Tuning a minibinder against a Haladaptatus VapC toxin

A tyrosine on one of the target's helices, flanked by two acidic residues, is the landmark of this site, which also takes in two strands and several proline-rich loops. The target is a VapC family toxin of a type II toxin-antitoxin system from Haladaptatus, possibly one domain of it. All structures and outcomes here are computed, and none is measured.

Target sequence: MSEQPQPLFIDTGAFFAWVNTRAGRHETAQSVFDALRCEAIPYQPLFTSRYVLSELVTLTSRKVNHKITADALQTIRRSESFNILPVGEGVFAAACDEFERYDDQQISFIDHTSTVLAHEYDIEHIFTFDRGFTTLGLTCGPADIHFSE

The starting minibinder, 93 residues long: MRARPISRYDGVVYKQFTVGDVILTISLFRRGDEKVADVRQYNVSADRPSSRRFEVPVPESEDELEAILERLKRELGGAHEDEIEAVVREVLR

The binder lays a sheet of strands across the site, reaching from the target's Pro5 and Glu39 past Pro45 and Phe47 to that tyrosine, Tyr121. Every substitution is in the binder. Each mutant is made from, and compared with, the incumbent, meaning the best design so far.

1. What does p.Ser7Tyr/p.Ser27Phe/p.Tyr42Ile do to the starting design? The modelled interface deteriorates sharply, and the binder can no longer be placed reliably. Originally, its Ser7 hydrogen-bonds to the target's Glu39, Ser27 lies against target Pro5, and Tyr42 rests on target Pro45, Phe47 and Tyr121. Two small side chains grow into rings while a central ring disappears, so crowding, lost contact or both could be responsible.

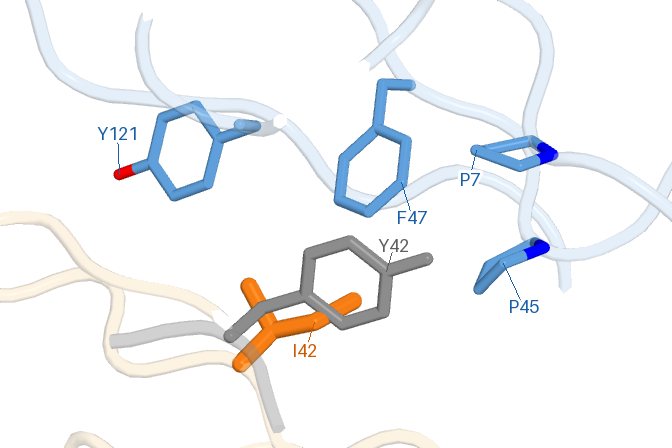
The p.Tyr42Ile site, with the old side chain in gray, the new one in orange, and target Pro7, Pro45, Phe47 and Tyr121 in blue. In every panel, a dashed line is a polar contact in that particular model; the text follows the consensus of the predictions, so the two can differ.

2. What follows from the larger ring of p.Tyr9Trp? Predicted affinity stays about level. On the binder's first strand, Tyr9 leans against the target's Glu39, and tryptophan keeps that contact while also reaching target Pro5 and Pro42. There appears to be room for a bigger aromatic group, but the extra contact brings no clear benefit, and Tyr9 stays.

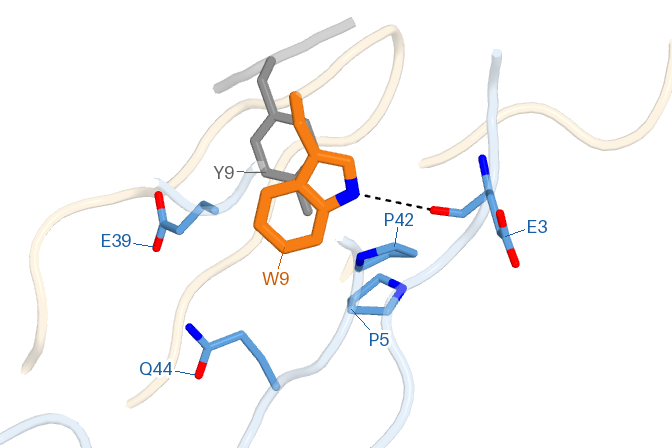
The p.Tyr9Trp substitution near target Pro5, Glu39, Pro42 and Gln44.

3. How does removing a hydroxyl with p.Tyr42Phe play out? The modelled interface improves, and this mutant becomes the incumbent. On the binder's fourth strand, Phe42 keeps the tyrosine's contacts with target Pro45, Phe47 and Tyr121 and adds target Pro7. Elsewhere, binder Tyr9 gains target Ile41, and binder Arg40 also meets Pro7. Prolines and aromatic rings make a largely nonpolar patch, which probably suits a ring that has no hydroxyl needing a partner.

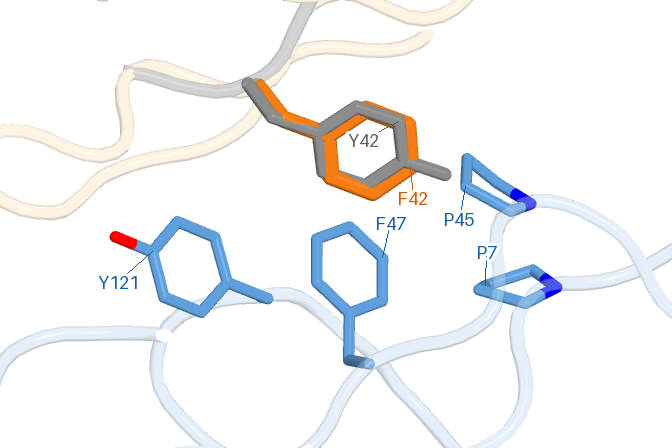
The p.Tyr42Phe substitution among target Pro7, Pro45, Phe47 and Tyr121.

4. What comes of p.Ser51Met on the fifth strand? The predicted effect is roughly neutral, so the incumbent stands. Binder Ser51 touches the target's Tyr121 and hydrogen-bonds to its backbone. Methionine gives up the bond but lies along both Tyr121 and its neighbour Asp122, while the new contacts of binder Tyr9 and Arg40 lapse. The gains and losses may simply cancel.

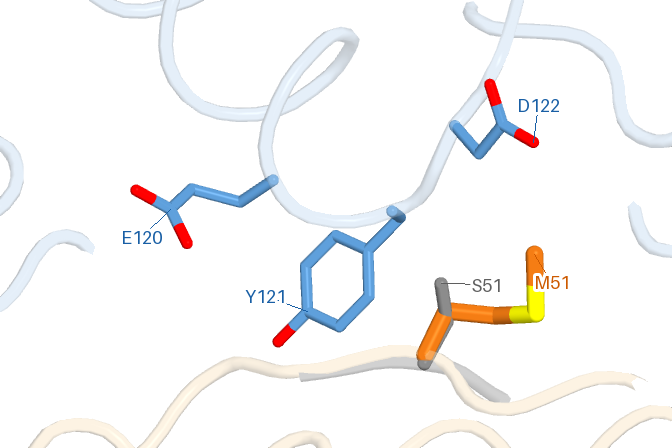
The p.Ser51Met substitution beside target Glu120, Tyr121 and Asp122.

5. What happens with p.Phe42Leu, one nonpolar side chain for another? Predicted affinity falls steeply, and no dependable binding arrangement emerges. Binder Phe42 spans the target's Pro7, Pro45, Phe47 and Tyr121, and leucine is shorter, branched and without a flat face. This lone substitution suggests that being nonpolar is not enough here: the patch seems to need the reach and shape of a ring.

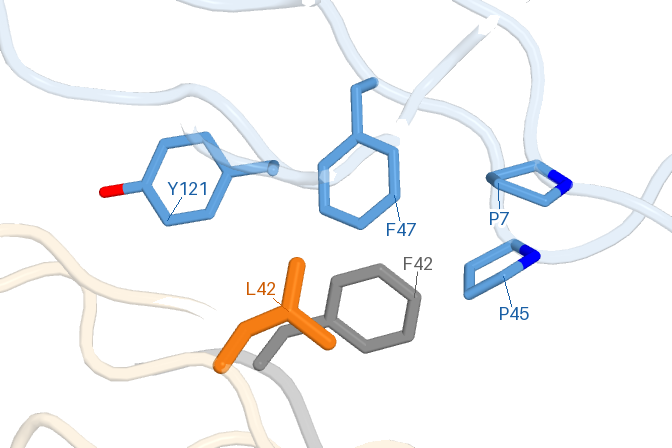
The p.Phe42Leu substitution with target Pro7, Pro45, Phe47 and Tyr121.

6. How does the binder fare with p.Asp10Gly/p.Tyr14Trp/p.Arg40Phe? The predicted effect is strongly negative. Gly10, like the aspartate, only grazes target Glu3, and Phe40 meets target Pro7 as the arginine does. Trp14 keeps target Gln44 but loses Pro5, and binder Tyr9 loses target Pro5, Pro42 and its hydrogen bond to Gln44. New bonds from binder Gln16 and Arg31 do not compensate. Disturbance around Tyr9 and Tyr14 is a plausible cause, though no single substitution can be blamed.

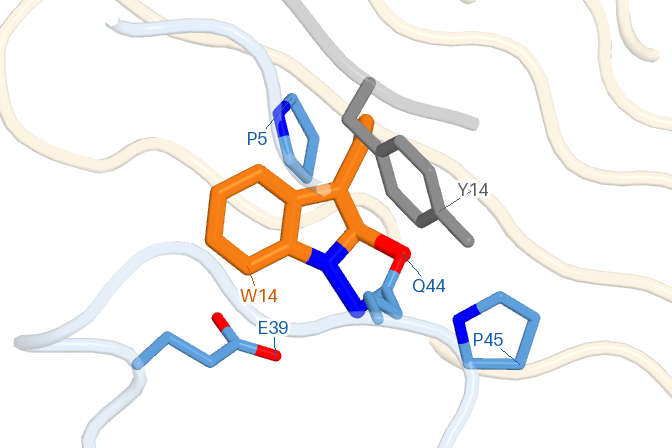
The p.Tyr14Trp substitution near target Pro5, Glu39, Gln44 and Pro45.

7. What does p.Pro49Val do in the loop before the fifth strand? The modelled interface deteriorates. Proline and valine both sit against the target's Glu120 and Tyr121, so the contacts do not explain the result. Proline restricts the backbone, and it may help hold this binder loop in a suitable shape.

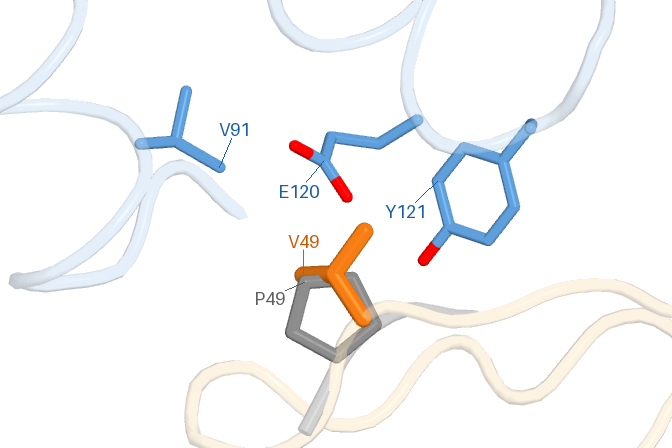
The p.Pro49Val substitution beside target Val91, Glu120 and Tyr121.

8. Where does p.Tyr9Phe/p.Gln16Ile/p.Phe29Tyr lead? Predicted affinity falls. Phe9 keeps the ring contacts with target Pro5, Glu39, Ile41 and Pro42, but cannot make the tyrosine's hydrogen bond to target Gln44. Ile16 touches target Pro45 as the glutamine does, while Tyr29 and binder Arg53 gain hydrogen bonds to target Gln4. The missing bond to Gln44 may matter more than these additions, although the substitutions cannot be separated.

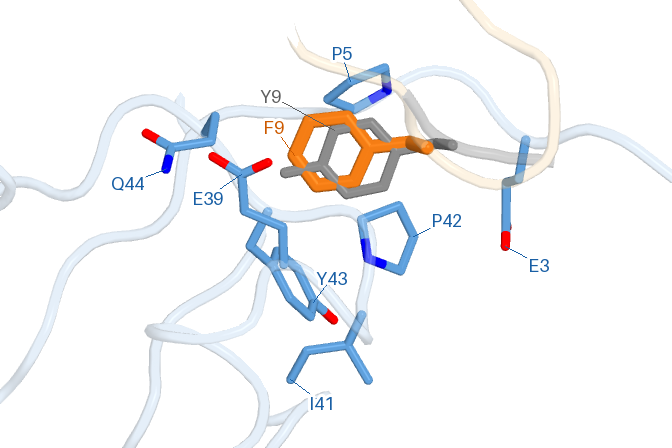
The p.Tyr9Phe substitution with target Pro5, Glu39, Ile41, Pro42 and Gln44.

9. What about p.Tyr14Phe, which removes a hydroxyl on the second strand? The predicted effect is negative. The ring still meets the target's Pro5 and Gln44, but neighbouring binder Tyr9 loses target Pro5, Ile41 and Pro42. Binder Gln16, Ser27 and Asp38 gain contacts without making up the difference. The hydroxyl may help position Tyr9 indirectly; a swap that helps at position 42 need not help in more polar surroundings.

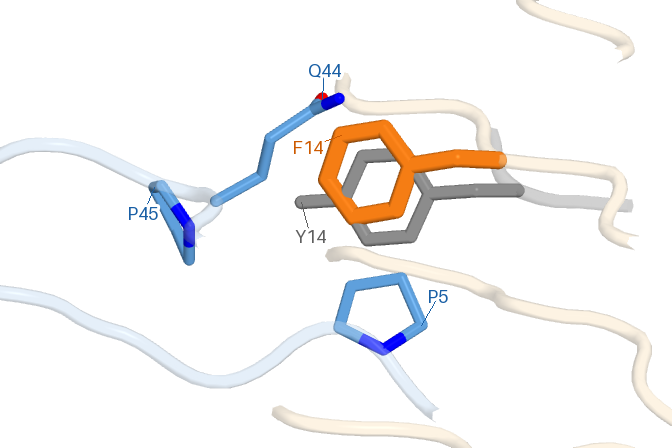
The p.Tyr14Phe substitution near target Pro5, Gln44 and Pro45.

10. How does the small polar side chain of p.Tyr9Asn compare? The modelled interface deteriorates. Binder Tyr9 covers target Pro5, Glu39, Ile41 and Pro42 and bonds to Gln44, whereas asparagine offers only a hydrogen bond to the backbone of Glu39. Binder Asp38 also gains a bond to target Gln4. Given that tryptophan is tolerated, broad ring surface seems to be what this position supplies.

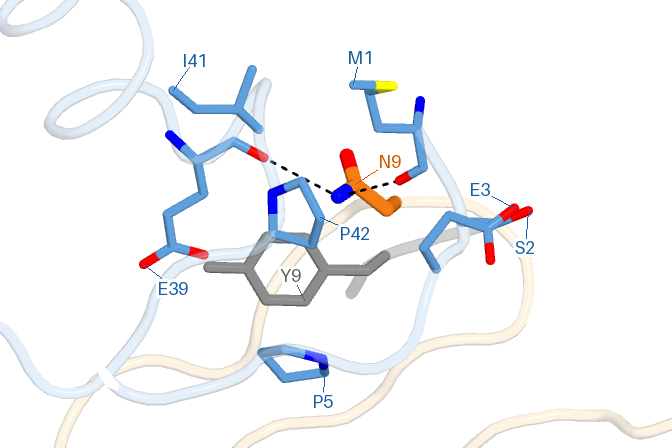
The p.Tyr9Asn substitution near target Pro5, Glu39, Ile41 and Pro42.

11. What results from p.Gly11Leu/p.Asp38Val/p.Phe42Tyr? Predicted affinity drops, and the binder shifts on the target. Leu11 brushes target Pro5, Glu39 and Gln44, where glycine has no lasting contact, and Val38 stays as marginal to target Gln4 as the aspartate. Tyr42 loses target Pro7. Despite gains elsewhere, binder Ser7 and Tyr9 lose target Glu39, and binder Tyr14 loses Pro5. Restoring Tyr42 undoes the earlier gain and probably contributes, but the other substitutions may too.

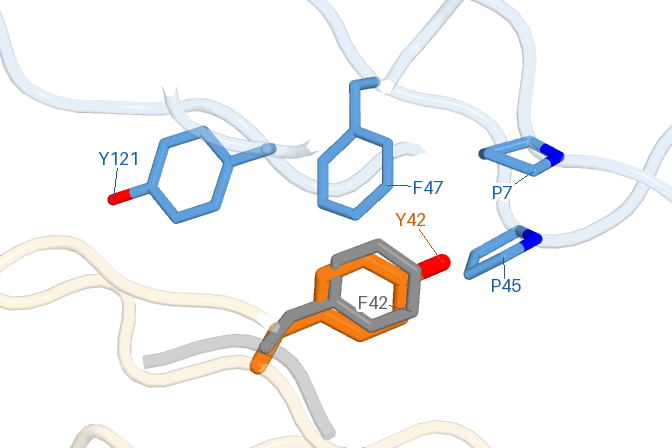
The p.Phe42Tyr substitution among target Pro7, Pro45, Phe47 and Tyr121.

12. What does p.Ser7Tyr do on its own? Its predicted effect is negative. Binder Ser7 hydrogen-bonds to the target's Glu39 and Gln44; tyrosine leans on Glu39 and bonds to its backbone, but loses Gln44. Binder Tyr9 also loses target Glu39, Ile41 and its bond to Gln44. The added ring seems to displace its neighbour from a spot where a small hydroxyl group fits.

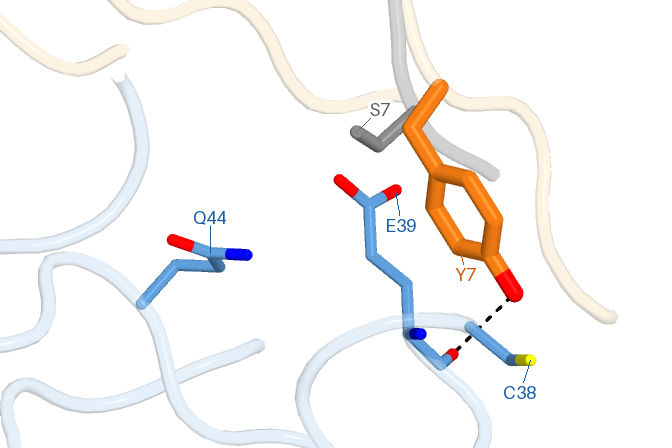
The p.Ser7Tyr substitution beside target Cys38, Glu39 and Gln44.

13. How does the interface respond to p.Tyr14Ile/p.Ile23Gln/p.Phe42Glu? Predicted affinity falls sharply, with no trustworthy model of the complex. In the incumbent, binder Tyr14 meets target Pro5 and Gln44, Ile23 meets target Phe47 and Asn83, and Phe42 covers the nonpolar patch. Removing rings while bringing an amide and a charge toward target Phe47 is probably costly, though each substitution's share is unknown.

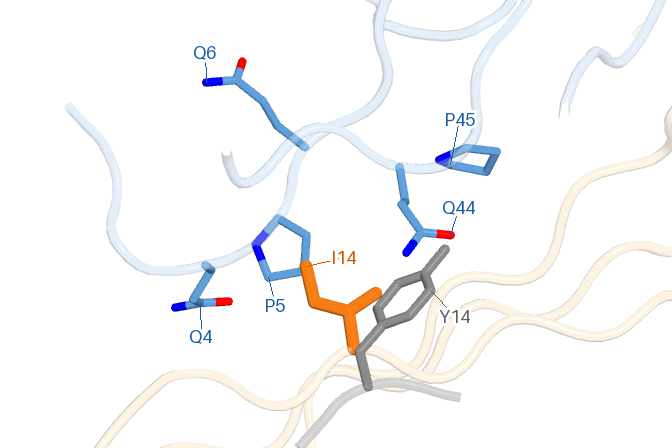
The p.Tyr14Ile substitution, overlaid on the incumbent's pose, near target Pro5, Gln44 and Pro45.

14. And p.Tyr14Glu/p.Ala46Leu/p.Pro49Phe? The modelled interface deteriorates severely, leaving the binder's position uncertain. Glutamate replaces the ring that meets target Pro5 and Gln44. Larger side chains replace binder Ala46, against target Pro86, and binder Pro49, against target Glu120 and Tyr121. Positions 14 and 49 have each already proved sensitive, and crowding in the loop could add to the damage.

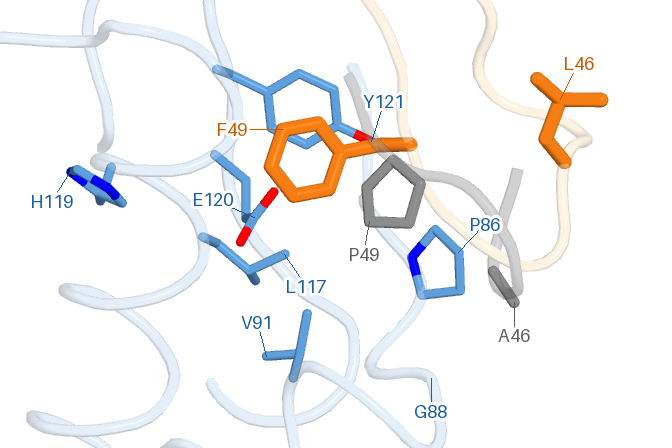
The p.Pro49Phe and p.Ala46Leu substitutions, overlaid on the incumbent's pose, near target Pro86, Val91, Glu120 and Tyr121.

15. What is the effect of p.Val13Leu/p.Gln41Leu/p.Ser51Met? Predicted affinity rises, and all three substitutions pass into the new incumbent. Met51 again trades the serine's bond to the target backbone for contact along Tyr121 and Asp122, and binder Arg40 loses target Pro7. Positions 13 and 41 make no lasting target contact before or after. Since p.Ser51Met alone is neutral, the leucines presumably contribute, perhaps by steadying the binder's sheet, but the contacts do not show how.

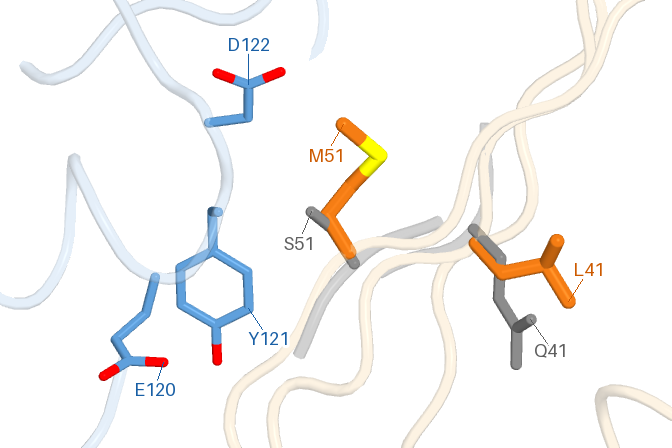
The p.Ser51Met and p.Gln41Leu substitutions, with target Glu120, Tyr121 and Asp122.

16. Does lengthening an acidic side chain with p.Asp10Glu matter? The modelled interface is essentially unchanged, and Asp10 stays. In its binder loop, aspartate only skims the target's Ser2 and Glu3, and glutamate skims Glu3 alone. The charge is the same, and such a peripheral position probably has little to gain or lose.

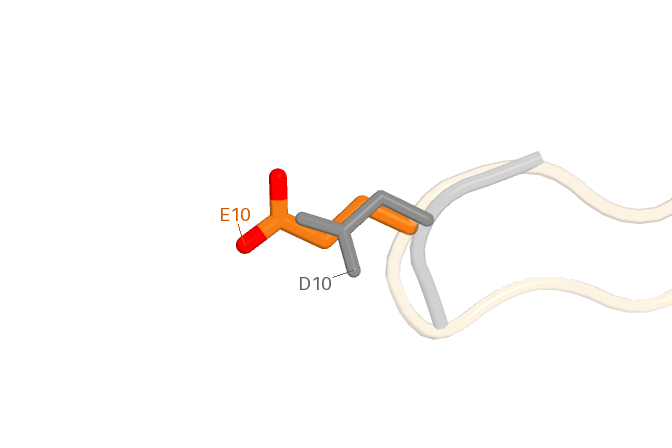
The p.Asp10Glu substitution, with no target residue near enough to draw.

17. What does reversing a charge on the binder's helix with p.Glu75Arg do? The predicted effect is positive, making this mutant the incumbent. Neither side chain keeps contact with the target, so contacts offer no explanation. The target is rich in acidic residues and may favor a less negative partner at long range, or the arginine may act within the binder's own fold.

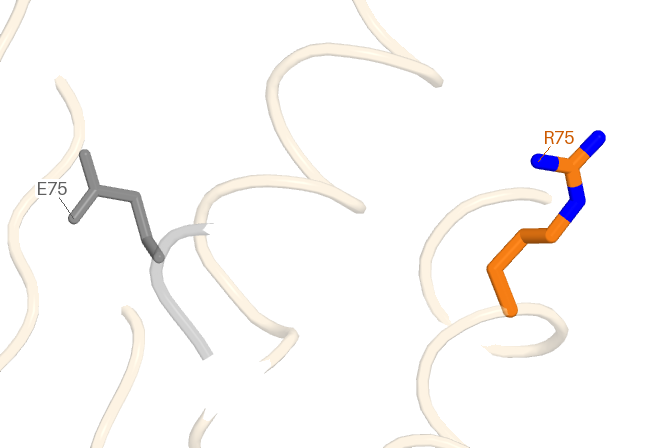
The p.Glu75Arg substitution, with the old binder overlaid on the new pose and no target residue near enough to draw.

18. How is p.Phe29Leu received on the third strand? Predicted affinity holds about steady, and Phe29 is retained. Leucine rests against the target's Gln4 just as the ring does, and binder Asp38 gains a hydrogen bond to that glutamine. Unlike position 42, this edge position appears to manage without an aromatic ring.

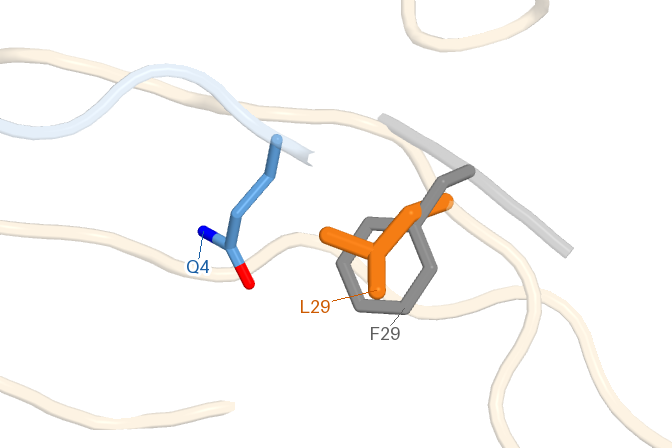
The p.Phe29Leu substitution beside target Gln4.

The best design overall is mutant 17, which carries p.Val13Leu/p.Gln41Leu/p.Tyr42Phe/p.Ser51Met/p.Glu75Arg. Its interface is modelled with confidence, and its predicted binding is far better than that of the starting design.

Final sequence: MRARPISRYDGVLYKQFTVGDVILTISLFRRGDEKVADVRLFNVSADRPSMRRFEVPVPESEDELEAILERLKRRLGGAHEDEIEAVVREVLR

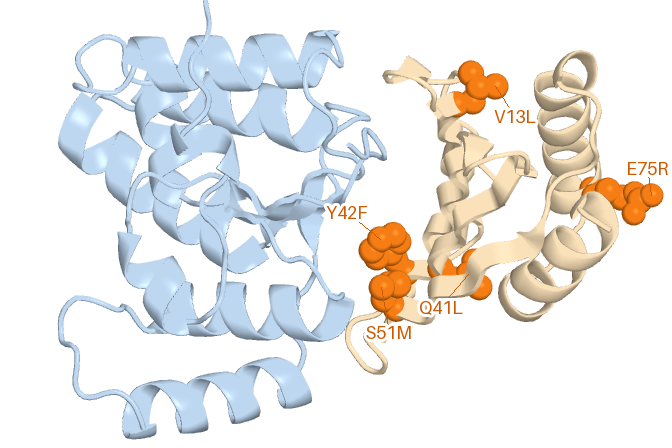
The final complex, with the target in pale blue, the binder in pale orange and the side chains that differ from the start as orange spheres.

What does this target want from a binder? Above all, the predictions favor phenylalanine at binder position 42, across target Pro7, Pro45, Phe47 and Tyr121. Tyrosine serves less well there, and leucine far less. Around it, binder Ile23, Val44, Ala46 and Pro49 supply compact nonpolar contacts, with proline preferred to valine at 49. Serine and methionine both suit position 51.

Near target Pro5, Glu39 and Gln44, the predictions favor a small hydrogen-bonding serine at binder position 7, a large aromatic side chain at 9 and tyrosine at 14. They argue against bulk at 7, shrinking 9 and removing the hydroxyl at 14, each of which costs the contacts of position 9. Positions 10 and 29 tolerate conservative changes. Away from the interface, the predictions favor Arg75 and the combination of Leu13 and Leu41 with Met51, for reasons that remain uncertain.